# Fitting a minibinder to V-type proton ATPase subunit F

The binder covers a broad, largely hydrophobic surface of V-type proton ATPase subunit F from Vanderwaltozyma polyspora, spanning several strands, nearby loops and helices, including one near the C-terminus. It is a 78-residue minibinder with an N-terminal loop and two helices. All structures and outcomes here are computed rather than measured, so read every effect on binding as a prediction.

Target sequence: MSVDKRTLIAVIGDEDTTTGLLLAGIGQITKETNEKNFFIYEDGKTTKEQILNNFINYTQERQDIAILLINQHIAEKIRSDIDNYTNAFPAILEIPSKDHPYDPEKDSVLKRVRRLFGE

Starting binder: NDDDDEFTPEEIQELVDMQEKALDDLVEKLVEKAEKDGLSKEEVEEKAAEALKKIQSEFFNAILNKAKKKKLLKRFKQ

In silico complex, binder last:
Amino acid sequence: MSVDKRTLIAVIGDEDTTTGLLLAGIGQITKETNEKNFFIYEDGKTTKEQILNNFINYTQERQDIAILLINQHIAEKIRSDIDNYTNAFPAILEIPSKDHPYDPEKDSVLKRVRRLFGE
Amino acid sequence: NDDDDEFTPEEIQELVDMQEKALDDLVEKLVEKAEKDGLSKEEVEEKAAEALKKIQSEFFNAILNKAKKKKLLKRFKQ
């Protein structure tokens, strides 16, 4: 049985956010498979289906992603899918962008915390 | 090369453990405070949102700091 090692961080973000993370060393190309560990959202071009397909790829199809960073304003476009995400790995971290500050009330993790408390 | 920029399993586990512990501590403290102070459901939720903002910011900063440190150390090895 192969050891399933989650050592990579993936990014779903707008151009500014993703470029900054790439310069910091996050979201590079996996050398072994030549797969990109980032997806750039383009306003007016990127469809909801494209966002969701990349989310599913990083969270379910890839077995080597430990953390997925996603701009919160992009996460909003697939909120129900993120809200229904129950796996421990990868961890999903919603992050702000230049023009879209972080709002904890929208974060799917808050809904998880509320469910644990209210149960 | 690009492989040198990857996090180790130990670094990933440290980051994830820190985050899980912070969230577990939050839930624990919210239960205690609600019982002691008689907080309404709305008050608990507001406190949870305030704390989550800090927790998520610290998680992101921890990720960025580790990535920056790895790049700096790589440059000194060359």

Each variant is built on and compared with the baseline, the best design so far. Substitutions are always in the binder, and target residues are identified as such.

## L52->V + K68->V

Problem: What happens when valines replace a leucine and a lysine in helix 2?

Solution: L52->V + K68->V scores slightly above the starting design and becomes the baseline. L52 touches target D107, V109 and L110, whereas V52 keeps only L110. V68 rests against target A24, which K68 only grazes. A better fit at either site could explain the gain.

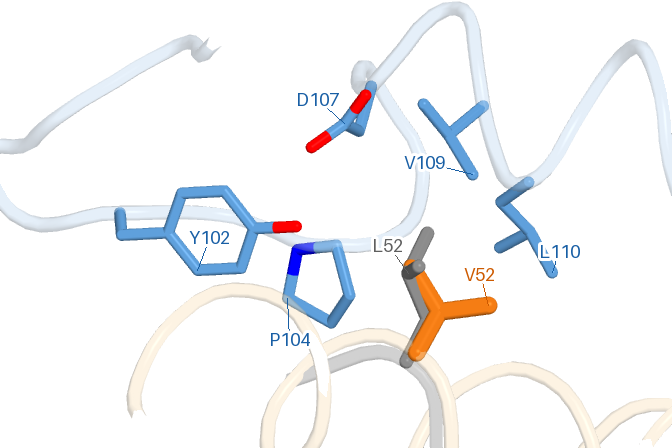
L52->V is shown near target D107, V109 and L110, with the old side chain gray, the new one orange and target residues blue. In every panel, a dashed line is a polar contact in that particular model; the text follows the consensus of the predictions, so the two can differ.

## D5->T + F60->M

Problem: How does a loop threonine fare alongside a methionine in helix 2?

Solution: D5->T + F60->M is predicted to be damaging, so the baseline stays. Position 5 trades target Q28 for hydrogen bonds with the backbone of target G25. M60 keeps target L93 and I95 but exchanges L21 for L69. A flexible methionine may fill this hydrophobic patch less well than an aromatic ring, though its effect is not isolated.

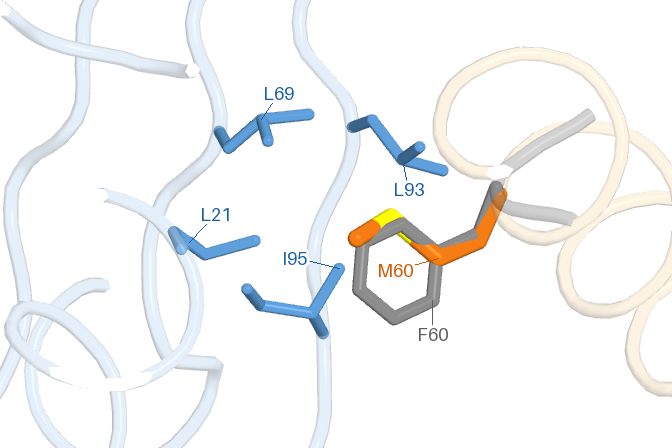
F60->M is shown with target L21, L69, L93 and I95.

## D5->V + E45->F

Problem: What follows when acidic residues in the loop and helix 2 turn hydrophobic?

Solution: D5->V + E45->F is predicted to be tolerated, scoring about level, and is not kept. Position 5 moves from target Q28 to G25. F45 still lies against target R114 and reaches F117 and E119, but loses the backbone hydrogen bond to R114. The added packing may merely offset the losses.

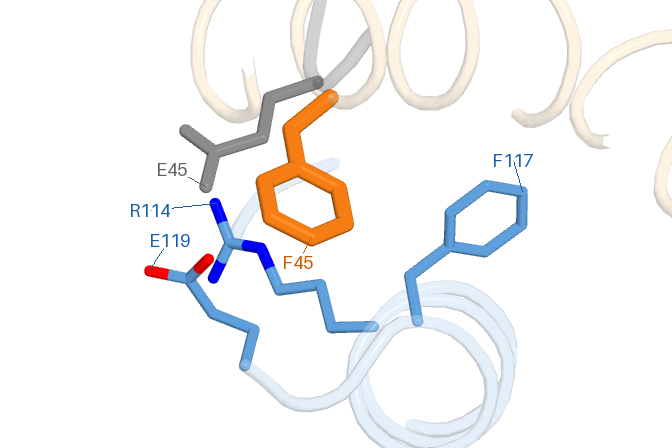
E45->F is shown with target R114, F117 and E119.

## D4->T + F7->Q

Problem: How does the loop respond to two neutral polar replacements?

Solution: The predicted effect of D4->T + F7->Q is negative, and both are dropped. Position 4 has no lasting contact before or after. F7 packs against target I9 and pairs its backbone with target T7, while Q7 only brushes T7. The ring plausibly anchors the loop so that this hydrogen bond can form.

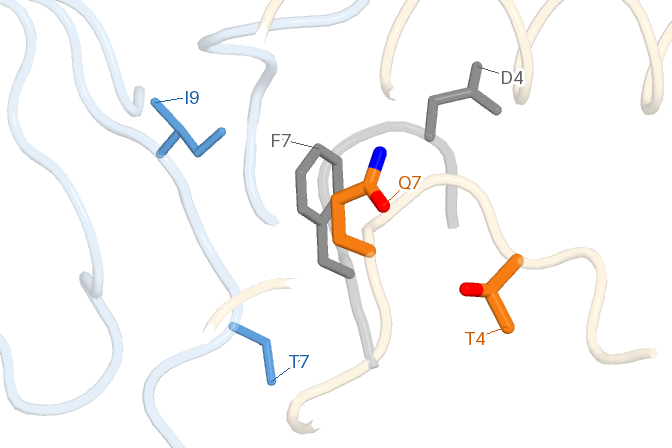
F7->Q and D4->T are shown with target T7 and I9.

## N1->F + P9->Y

Problem: What do aromatic rings do at the N-terminus and early in helix 1?

Solution: N1->F + P9->Y scores about level with the baseline, which stands. N1 skims target K31, whereas F1 settles against target L22 and L23. Y9, like P9, makes only glancing contact around target T7. The new hydrophobic packing brings no evident gain, perhaps because a chain end is costly to immobilize.

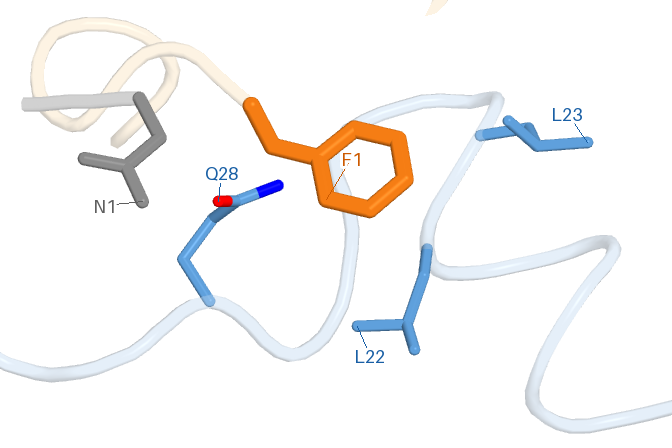
N1->F is shown with target L22, L23 and Q28, the old binder overlaid on the new pose.

## D2->Y + A49->V

Problem: What comes of enlarging one side chain in the loop and another in helix 2?

Solution: With D2->Y + A49->V the modelled interaction hardly changes, and neither is retained. Y2 meets target T7 instead of grazing target K31. V49 extends alanine's contact with target P104 to E105 and L110. Binder E45 loses its hydrogen bond to target R114, which may help cancel these additions.

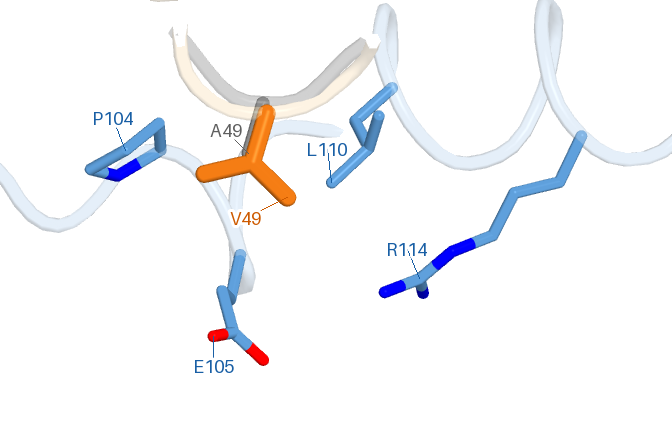
A49->V is shown with target P104, E105, L110 and R114.

## D5->V + Q19->R

Problem: How does the loop valine fare when paired with an arginine in helix 1?

Solution: D5->V + Q19->R is predicted to be advantageous and becomes the baseline. Q19 has no steady partner, but the longer R19 donates a hydrogen bond to the backbone of target I92. V5 leaves target Q28 for packing and a backbone hydrogen bond with G25. Binder E20 also gains a salt bridge to target R112. Since D5->V brings no gain alongside E45->F, arginine is the likelier contributor, although neither is tested alone.

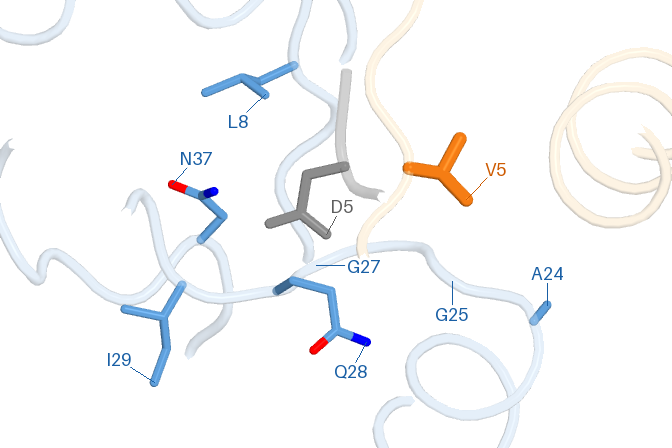
D5->V is shown with target A24, G25, G27 and Q28.

## P9->H + V52->S

Problem: What is the effect of a histidine in helix 1 and a serine in helix 2?

Solution: P9->H + V52->S scores far below the baseline and is discarded. Beforehand, P9 touches target D4 and T7, and V52 touches target L110. The variant cannot be placed reliably on the target, so its contacts are unknown. Burying serine's hydroxyl beside a leucine may be costly, but histidine could also contribute.

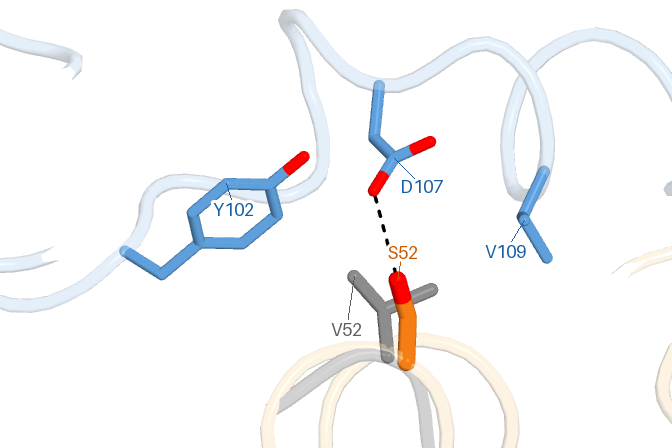
V52->S is shown with target Y102, D107 and V109, the old binder overlaid on the new pose.

## V31->K + V44->L

Problem: What happens when a valine in each helix gives way to a longer residue?

Solution: With V31->K + V44->L the modelled interaction gets slightly stronger, and both are carried forward. Each position contacts target F117 before and after, lysine presumably through its hydrocarbon stem. Binder L26, V27 and V52 now reach target V113, suggesting that the helices settle more snugly around the target's C-terminal helix.

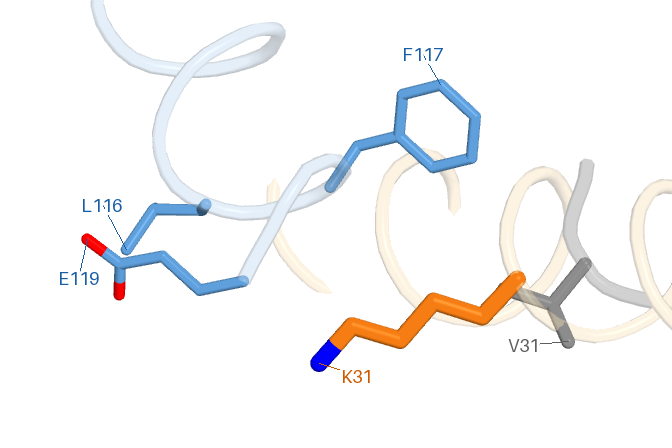
V31->K is shown with target L116, F117 and E119.

## E45->N + L64->V

Problem: How does helix 2 respond to two shorter side chains?

Solution: The predicted effect of E45->N + L64->V is roughly neutral, leaving the baseline in place. N45 keeps the backbone hydrogen bond to target R114 and adds side-chain bonds to R114 and E119. Position 64 stays marginal, near target L21 and I26. Binder V5 loses target G25 and binder V52 loses target V113, possibly balancing the new bonds.

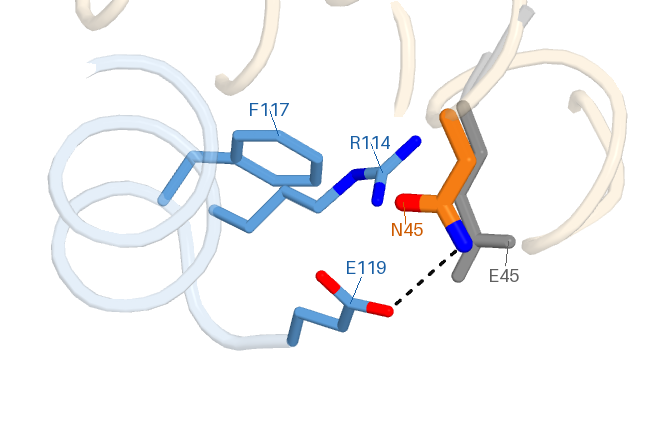
E45->N is shown with target R114, F117 and E119.

## K53->M + N61->V

Problem: What follows when two polar residues in helix 2 become nonpolar?

Solution: K53->M + N61->V is predicted to be tolerated, without a gain, and is not adopted. M53 lies against target Y102 and P104 just as lysine does, suggesting that the charge is dispensable. Neither residue at position 61 engages the target consistently.

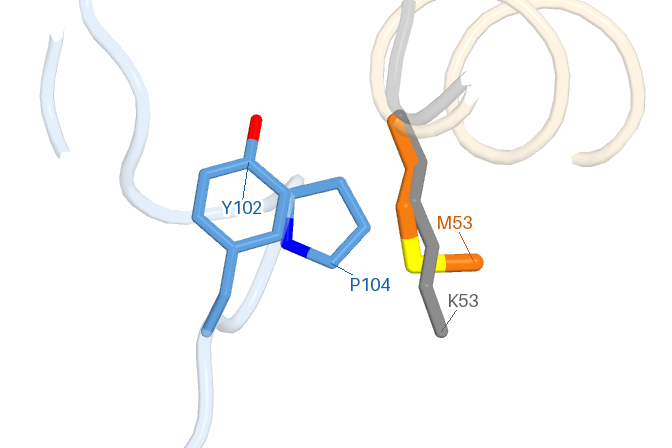
K53->M is shown with target Y102 and P104.

## L26->Y + K53->A

Problem: What results from adding a ring in helix 1 while trimming a lysine in helix 2?

Solution: L26->Y + K53->A scores below the baseline and is set aside. Y26 loses leucine's contact with target V113, as do binder V27 and V52. A53 still touches target Y102 and P104. This points to a poor fit for tyrosine, though alanine's smaller surface may matter too.

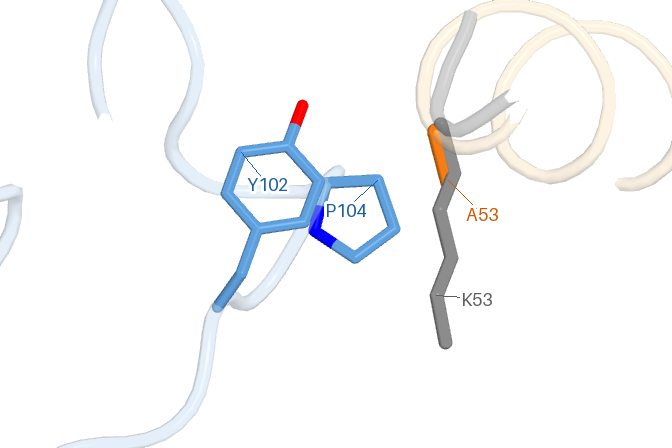
K53->A is shown with target Y102 and P104.

## V16->L + R19->I

Problem: How do leucine and isoleucine fare one turn apart in helix 1?

Solution: With V16->L + R19->I the modelled interaction gets much weaker, so the baseline holds. L16 keeps target F89 and adds I67, but I19 has no stable contact and cannot supply arginine's hydrogen bond to target I92. That loss fits the earlier gain with R19, although crowding by L16 remains possible.

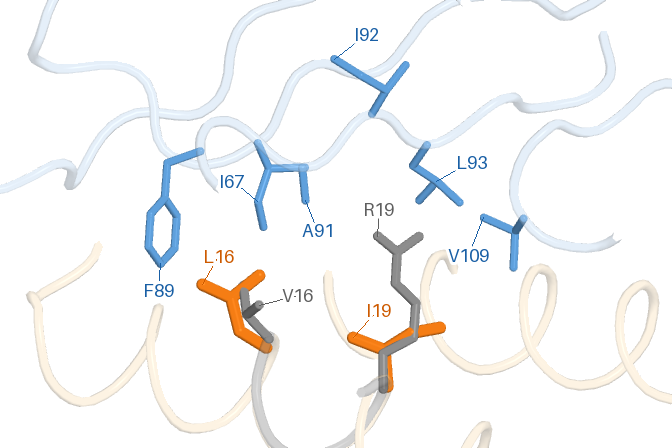
V16->L and R19->I are shown with target I67, F89 and I92.

## V52->F + V68->K

Problem: What happens when helix 2 takes a phenylalanine and regains an original lysine?

Solution: The predicted effect of V52->F + V68->K is negative, and both valines stay. F52 touches target D107, V109 and L110, as the original leucine does, but gives up V113. K68 loses valine's faint contact with target A24. Binder E20, L23 and L26 also lose partners on the target's C-terminal helix, so the ring may be wedging it away.

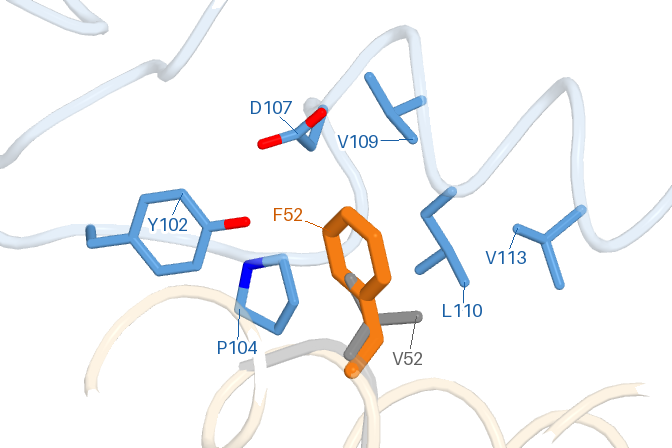
V52->F is shown with target D107, V109, L110 and V113.

## A49->W + Q56->L

Problem: How does a tryptophan combine with a leucine in helix 2?

Solution: A49->W + Q56->L is predicted to be severely damaging and is not kept. In the baseline, A49 sits against target P104, while Q56 touches target L93 and V109 and hydrogen-bonds to D107. No trustworthy bound arrangement emerges for the variant. Tryptophan may be too large where valine fits, and leucine cannot form glutamine's bond, but these causes cannot be separated.

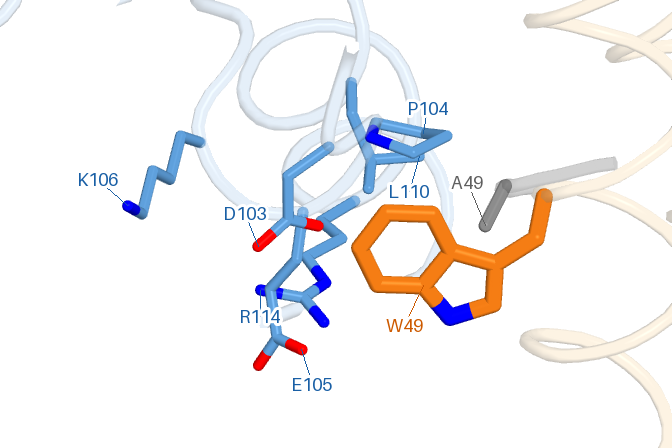
A49->W is shown with target P104, E105, L110 and R114.

## The final design

The best design combines D5->V + Q19->R + V31->K + V44->L + L52->V + K68->V. It scores far above the start, and its interface is predicted with confidence.

Final binder: NDDDVEFTPEEIQELVDMREKALDDLVEKLKEKAEKDGLSKEELEEKAAEAVKKIQSEFFNAILNKAVKKKLLKRFKQ

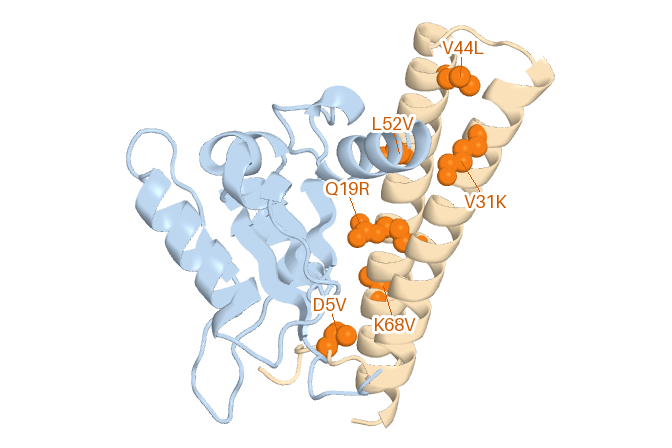
The final complex is shown with the target pale blue, the binder pale orange and side chains that differ from the start as orange spheres.

## What this target wants from a binder

The predictions favor broad hydrophobic packing. Binder V16, F59, F60 and I63 cover the region around target I67, F89, L93 and I95. Binder L23, L26, V27 and V52 line the target's C-terminal helix, while binder L30, K31, A34 and L44 surround target F117. In the binder's loop, V5 and F7 combine nonpolar packing with backbone hydrogen bonds.

The favored polar residues have specific partners: R19 with the backbone of target I92, E20 with target R112, and Q56 with target D107. Compact side chains appear to suit position 49 (alanine or valine) and position 52 (valine).

Because substitutions come in pairs, the warnings are inferences. The predictions argue against removing the rings at 7 and 60, making 19 or 56 nonpolar, placing large aromatics at 26, 49 or 52, and putting serine at 52. Extra contacts at the binder's first two residues or at position 45 bring no clear predicted benefit.